# Mutating a nanobody against a YHS domain-containing protein

The target is a YHS domain-containing protein from Pseudomonadota.

Target sequence: MTLTRRRAIAIALASMTAGFPVLAEELISTDSSNLALSGYDPVAYFTQSKPVEGSPDINLEWQGANWQFASPEHRAMFADNPDKYAPRYGGFCAGGMSLGRKTVVDPEAWMIVDGKLFMGGSHGAIAYMEKDTDEKIAKADKNWETLGVTN

Starting nanobody, numbered sequentially along the chain: EVQLLESGGGEVQPGGSLRLSCAASGSILRFAFLSWYRQAPGKQREWVSTIGVDDVTNYAESVKGRFTISRDNAKNTLYLQMSSLRAEDTAVYYCARGLGGSSWLTQNASYWGQGTLVTVKP

In silico complex, binder last:
């Protein structure tokens, strides 16, 4: 059925885009309820130097994912500058990204390097990133150019 | 790697004040936090104070209200203002750097300065 596949590009693209998980799931690491960072406040790592759970009542949709915050002030800060506060690599593990993989993270396993937030799948993944940090970030950045935009 | 060098130690009378400096060879904005530790003769190194991103500070109970941690990002320098000094504050003071919320990140010897001695006279 060549017509239905190619001639329905506008409708099929809308359906494929709406039902295709590549934008939400591949761009931002989320759980099954589309919640980023297990509901932890991404701004709190910068303002409080620790993981802080957000509130379901203080949220924002960004990049197709639901983000939660510990305060309306943190939500406003994120809304004004999401590229500053959002974890690198959509919140996937930085150690995994340096090795070319998307892996889920532990909100308790984090680091900030040069004003950018990186998550790890474990404290061990963060320890891995501590050694040869600049080289591993460069590898992760390069791998993200492919993995962050691929279907 | 960014290197750290402490200075400002010396001898002081009880109740006196000193300001310690920790000069970094590169940008301190790279690090998630900067800390002071101290080691008295015959004792284990103990945590004193930490300043994190956005200048959130924390202190060991033994120094709260007497010590103030701060930093000057333009000068790449960490400070510890010490006041109301006591004999038990006598120690070699070390600055340290870390990238995240894990204690093992600050225990690597490559993340420490050489230390500066503070002596509070009896």

Every structure and binding effect described here is predicted by computation, not measured.

## Round 1: L29->K/R30->T/W104->H

The binder mutations L29->K/R30->T/W104->H, two in CDR1 and one in CDR3, rank lower than the starting design. They move a positive charge along CDR1 and shrink an aromatic ring in CDR3. Neither design docks reliably, so contacts cannot explain the drop.

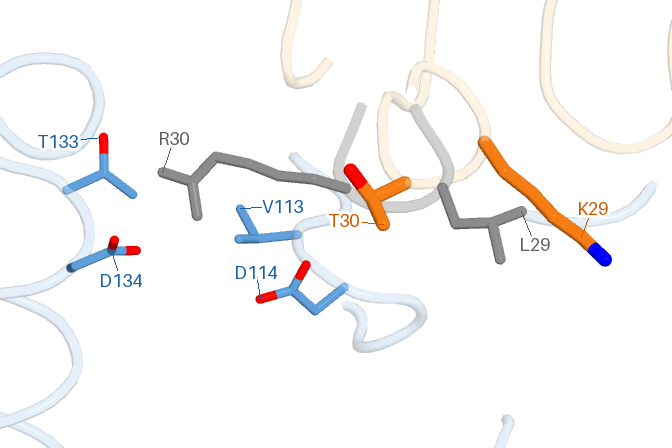
Binder R30->T and L29->K near target V113, D114, T133 and D134, with old side chains gray, new ones orange and target residues blue. Here and below, any dashes link polar atoms that lie close in one sampled model; only those that persist from model to model count as bonds in the text.

## Round 2: G100->A/S102->H/S103->R

G100->A/S102->H/S103->R scores about level with the start, which remains the current lead. The added bulk and positive charge in CDR3 leave the binder's placement uncertain.

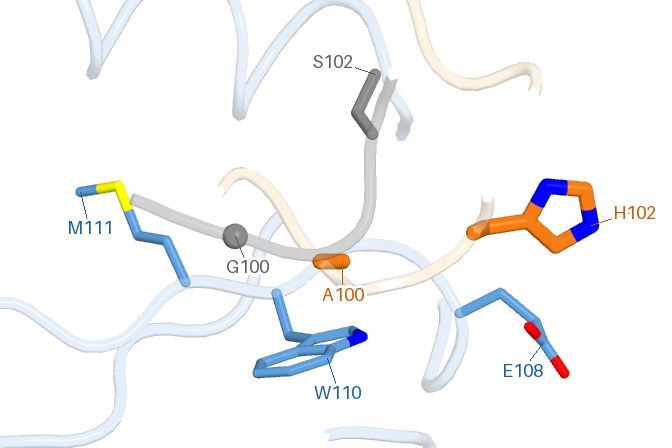
Binder G100->A and S102->H near target E108, W110 and M111.

## Round 3: R30->D/G101->L/L105->R

For R30->D/G101->L/L105->R, the predicted effect is negative. A CDR1 charge is reversed, while CDR3 loses a flexible glycine and gains an arginine. Without a dependable complex, there is no telling which change matters.

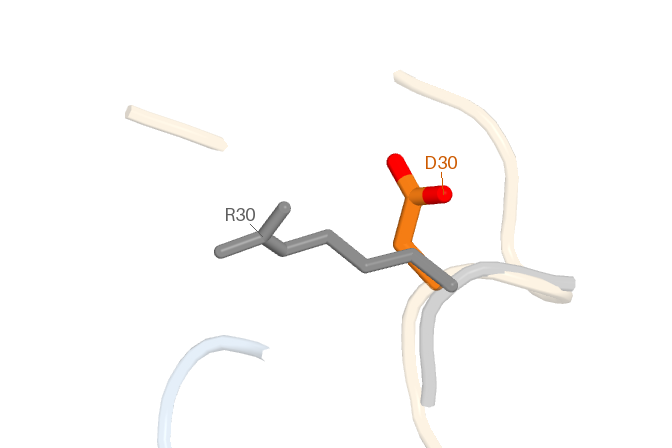
Binder R30->D, with the old binder laid onto the new pose and no target residue close enough to draw.

## Round 4: L105->M

L105->M leaves the ranking essentially unchanged and is not kept. One hydrophobic CDR3 side chain replaces another of similar size, and the binding mode stays unresolved.

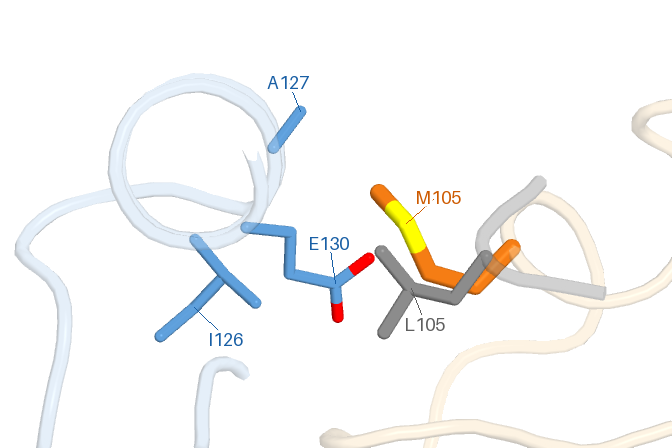
Binder L105->M near target I126, A127 and E130.

## Round 5: G52->E

G52->E is inferior to the current lead by the score. It puts an acidic side chain where CDR2 had none, but the model is too uncertain to say what that group meets.

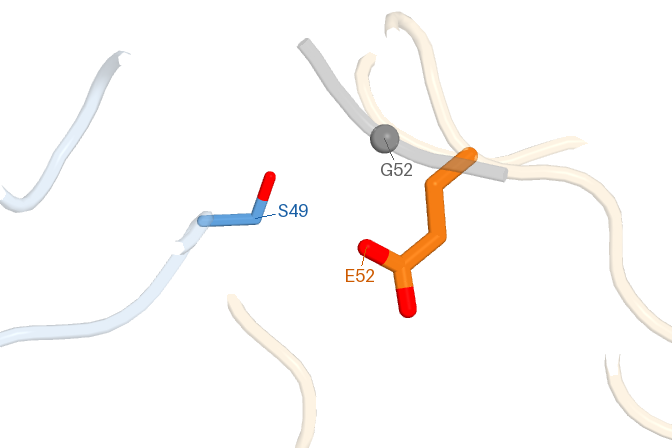
Binder G52->E near target S49.

## Round 6: R30->S

R30->S scores below the current lead. Trading the long, charged CDR1 arginine for a small hydroxyl gives no settled interface, so simply removing the arginine seems insufficient.

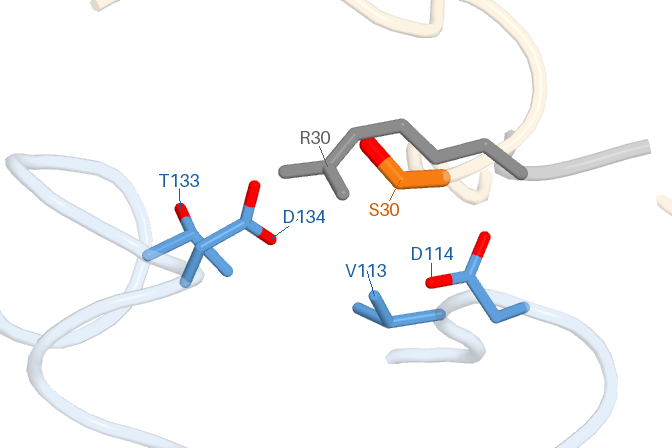
Binder R30->S near target V113, D114, T133 and D134.

## Round 7: G52->D

G52->D is predicted to weaken binding. Both acids now do poorly at this CDR2 position, perhaps because of their charge or because the binder needs glycine's small size. There are no trustworthy contacts to decide it.

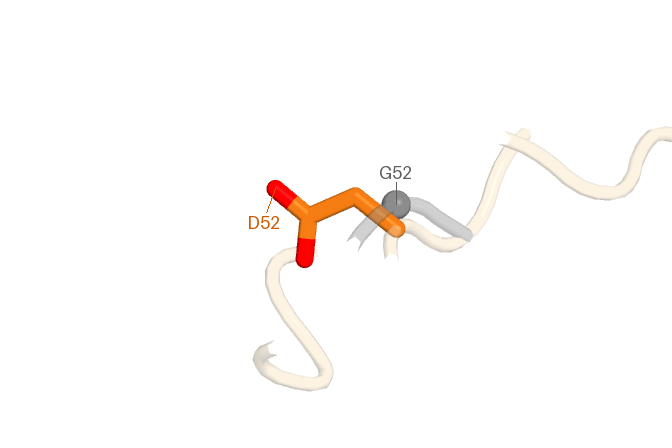
Binder G52->D, with the old binder laid onto the new pose and no target residue within drawing range.

## Round 8: W104->F

With W104->F, the predicted effect is neutral, and the start stays the current lead. CDR3 keeps an aromatic ring, though a smaller one, and the binder still has no well-defined position on the target.

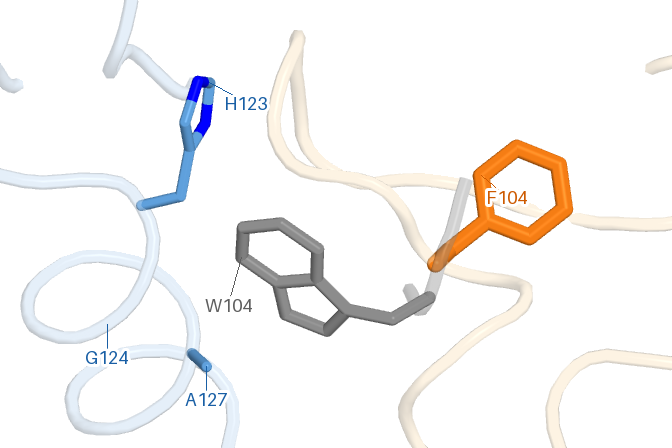
Binder W104->F near target H123, G124 and A127.

## Round 9: A32->F/G101->I/W104->L

A32->F/G101->I/W104->L ranks lower than the current lead. Hydrophobic bulk grows at binder positions 32 and 101 and shrinks at 104. No reliable pose emerges to account for the result.

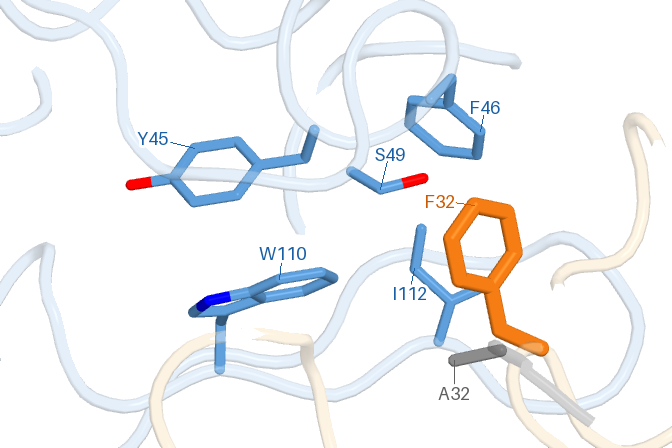
Binder A32->F near target Y45, F46, S49, W110 and I112.

## Round 10: R30->Y

R30->Y scores far above the start and becomes the current lead. For the first time, the model places the binder with confidence. Y30 in CDR1 rests against target V113, on a strand, and target D134, on a helix. It also hydrogen-bonds to D134, while its backbone pairs with that of target D114.

This single mutation accounts for the gain. Tyrosine probably suits the site because it offers both a broad ring for packing and a hydroxyl for hydrogen bonding, a combination that arginine, serine, threonine and aspartate lack.

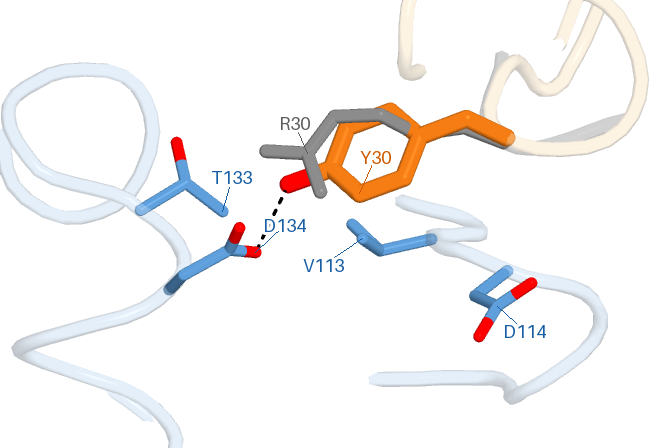
Binder R30->Y near target V113, D114, T133 and D134.

## Round 11: L29->S/G100->A/S102->H

The predicted effect of L29->S/G100->A/S102->H is positive, and all three mutations join Y30 in the current lead. Binder S29 only grazes target D114 and G115, as the leucine did. Binder A100 adds target I126 to its light contacts with W110, M111 and E130. Binder H102 holds no lasting contact, whereas the serine brushed the target around H123 and I126.

The clearer gains lie elsewhere: binder D54 now sits against target F46, and binder L99 against target M111. The loops may be seating better, though no single mutation can be credited. Two of these mutations were in the neutral set of round 2, so their value may depend on context.

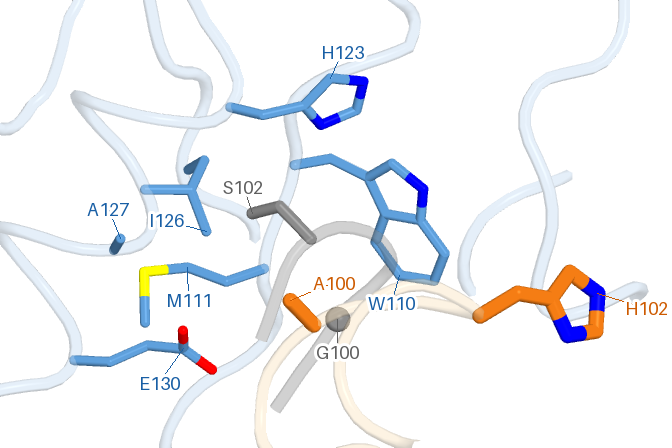
Binder G100->A and S102->H near target W110, M111, H123, I126, A127 and E130.

## Round 12: Y30->K/V53->L/L99->Q/G101->M

Y30->K/V53->L/L99->Q/G101->M ranks far lower than the current lead, and the defined binding mode disappears. Besides removing Y30, it alters binder V53, which lay against target F46 and I112, and binder G101, which skimmed target W110. Binder L99 had nestled among target M111, V113 and T133, with a backbone hydrogen bond to I112. Polar glutamine probably suits that largely hydrophobic patch poorly, but the four effects cannot be separated.

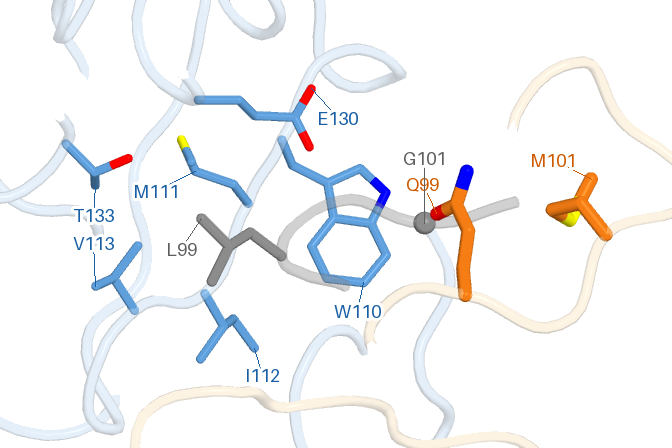
Binder L99->Q and G101->M, laid onto the earlier design's pose, near target W110, M111, I112, V113, E130 and T133.

## Round 13: F33->H/Q107->P/N108->D/Y111->R

F33->H/Q107->P/N108->D/Y111->R is predicted to weaken binding greatly, and docking becomes unreliable. In the current lead, binder F33 leans on target S49 and W110. Binder Q107 and Y111 only brush target E130, and binder N108 has no stable partner. Losing the phenyl ring beside the tryptophan is a plausible cause, although proline could also distort CDR3.

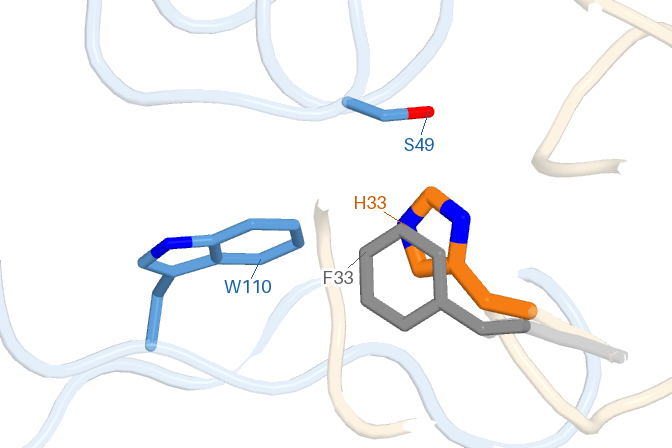
Binder F33->H, laid onto the earlier design's pose, near target S49 and W110.

## Round 14: Y30->R/F31->I/A32->T/L99->Y

By the score, Y30->R/F31->I/A32->T/L99->Y is inferior to the current lead. Binder R30 replaces the tyrosine's contacts with salt bridges to target D114 and D134. Binder I31 loses a faint contact with target I112, while binder T32 stays against I112 and hydrogen-bonds to its backbone. Binder Y99 keeps the leucine's contacts and adds a backbone hydrogen bond to target E130.

However, the pose shifts, pulling binder F33 off target S49 and binder V53 and D54 off target F46. The new polar bonds apparently do not repay the lost packing.

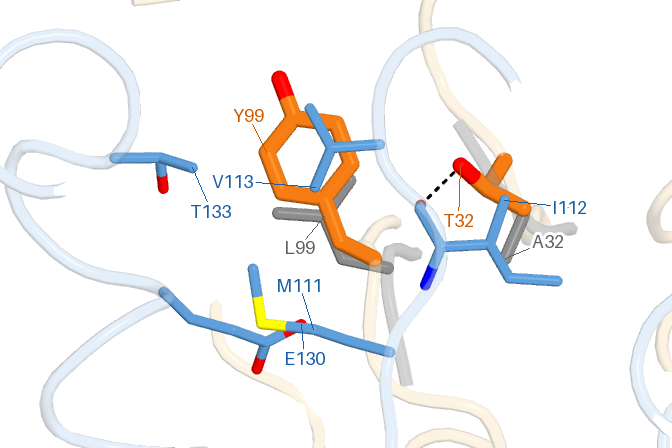
Binder L99->Y and A32->T near target M111, I112, V113, E130 and T133.

## Round 15: F33->K/V56->T/N108->R

F33->K/V56->T/N108->R has a strongly negative predicted effect, and the complex is no longer well defined. Lysine replaces the ring beside target S49 and W110, and threonine replaces a CDR2 valine that lay against target T47. Binder N108 had no persistent contact to lose. As in round 13, suspicion falls on losing F33, though that change is not isolated.

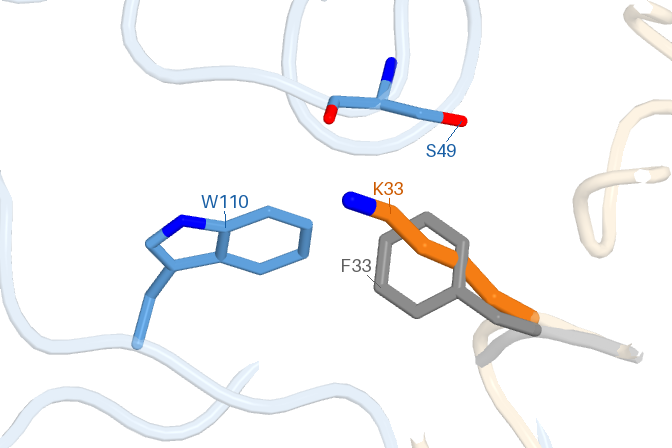
Binder F33->K, laid onto the earlier design's pose, near target S49 and W110.

## Round 16: D54->G/S103->R/L105->K/N108->S

D54->G/S103->R/L105->K/N108->S ranks higher, and all four mutations enter the current lead. Binder position 54 gives up its packing against target F46 and a salt bridge to target K84, and instead forms a backbone-to-backbone hydrogen bond with F46. Glycine's flexibility may let CDR2 settle differently, since the backbone of binder V53 now bonds to target S49.

In CDR3, R103 forms a salt bridge with target E130 where serine had no regular partner, and binder H102 comes to rest on target I126. Binder positions 105 and 108 still make no lasting contact. Either loop, or both, could supply the gain.

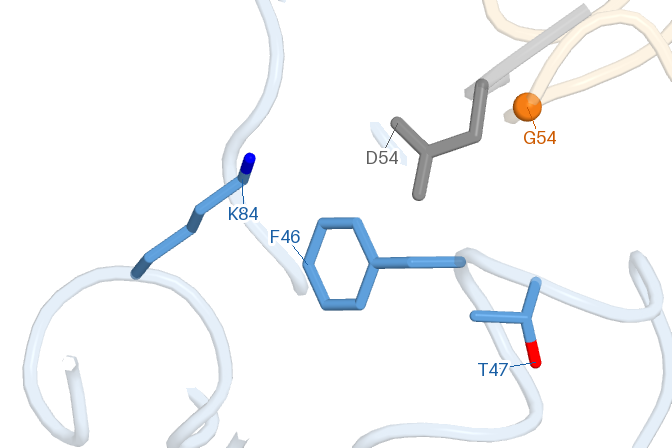
Binder D54->G near target F46, T47 and K84.

## Round 17: H102->S

The reversion H102->S scores below the current lead. The histidine lay against target H123 and I126, whereas serine offers only a hydrogen bond to H123. Histidine therefore contributes in this background, probably by covering helix surface that serine is too small to reach.

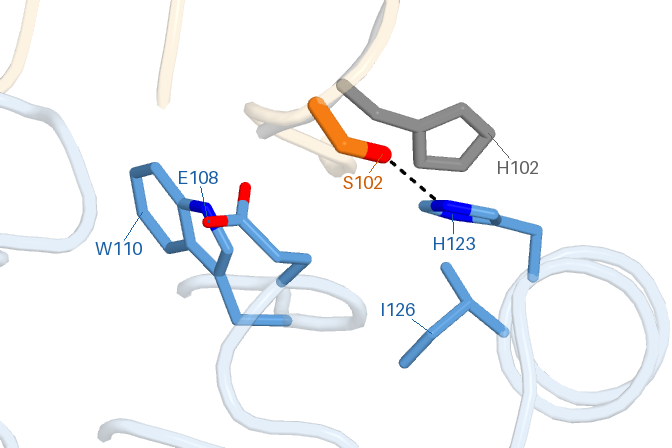
Binder H102->S near target E108, W110, H123 and I126.

## Round 18: F33->T/L99->F/G101->S

F33->T/L99->F/G101->S falls far below the current lead in rank, and its placement is uncertain. In the current lead, binder F33 meets target W110, and binder G101 shares a backbone hydrogen bond with that same residue, so threonine and serine may disturb both contacts. Phenylalanine also changes the shape presented to target M111, V113 and T133. Tyrosine kept those contacts in round 14, however, so a ring at binder position 99 is not clearly the cause.

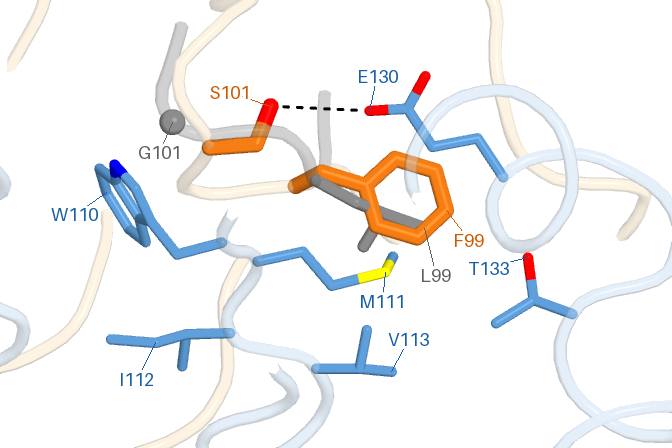
Binder L99->F and G101->S, laid onto the earlier design's pose, near target W110, M111, I112, V113, E130 and T133.

## What this target wants from a binder

The best design comes from round 16 and ranks far above the start, with a confidently predicted interface. It carries L29->S/R30->Y/D54->G/G100->A/S102->H/S103->R/L105->K/N108->S.

Final sequence: EVQLLESGGGEVQPGGSLRLSCAASGSISYFAFLSWYRQAPGKQREWVSTIGVGDVTNYAESVKGRFTISRDNAKNTLYLQMSSLRAEDTAVYYCARGLAGHRWKTQSASYWGQGTLVTVKP

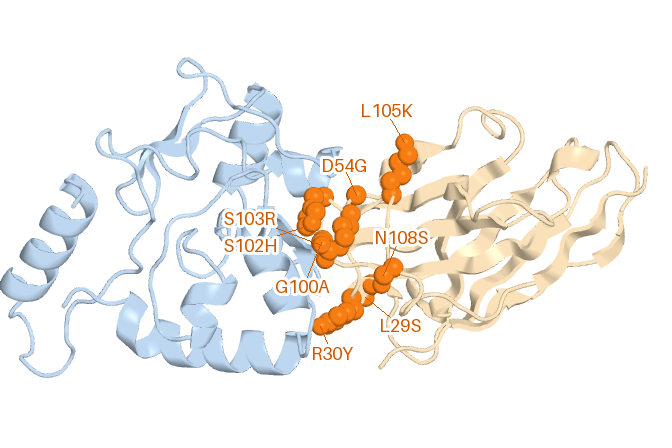
The whole final complex, with the target pale blue, the binder pale orange and side chains that differ from the start as orange spheres.

The predictions favor a binder that covers the target's W110–V113 strand with hydrophobic side chains and hydrogen-bonds to the backbone at W110, I112 and neighboring D114, using binder G101, L99 and Y30 respectively. The best-supported choices are tyrosine at 30, against target V113 and D134, and histidine at 102, against target H123 and I126, since single mutations test both.

Combined mutations suggest the rest: phenylalanine at binder 33 for target W110, compact nonpolar residues at 32 and 53 for target I112 and F46, and leucine at 99 for target M111 and V113. They also favor glycine at binder 54 and 101, and arginine at 103 facing target E130.

The predictions disfavor designs that replace binder Y30 or put polar residues at 33, and, at least in the starting background, acids at 52. Extra salt bridges appear to be a poor trade when they cost the packing around the target's strand and F46.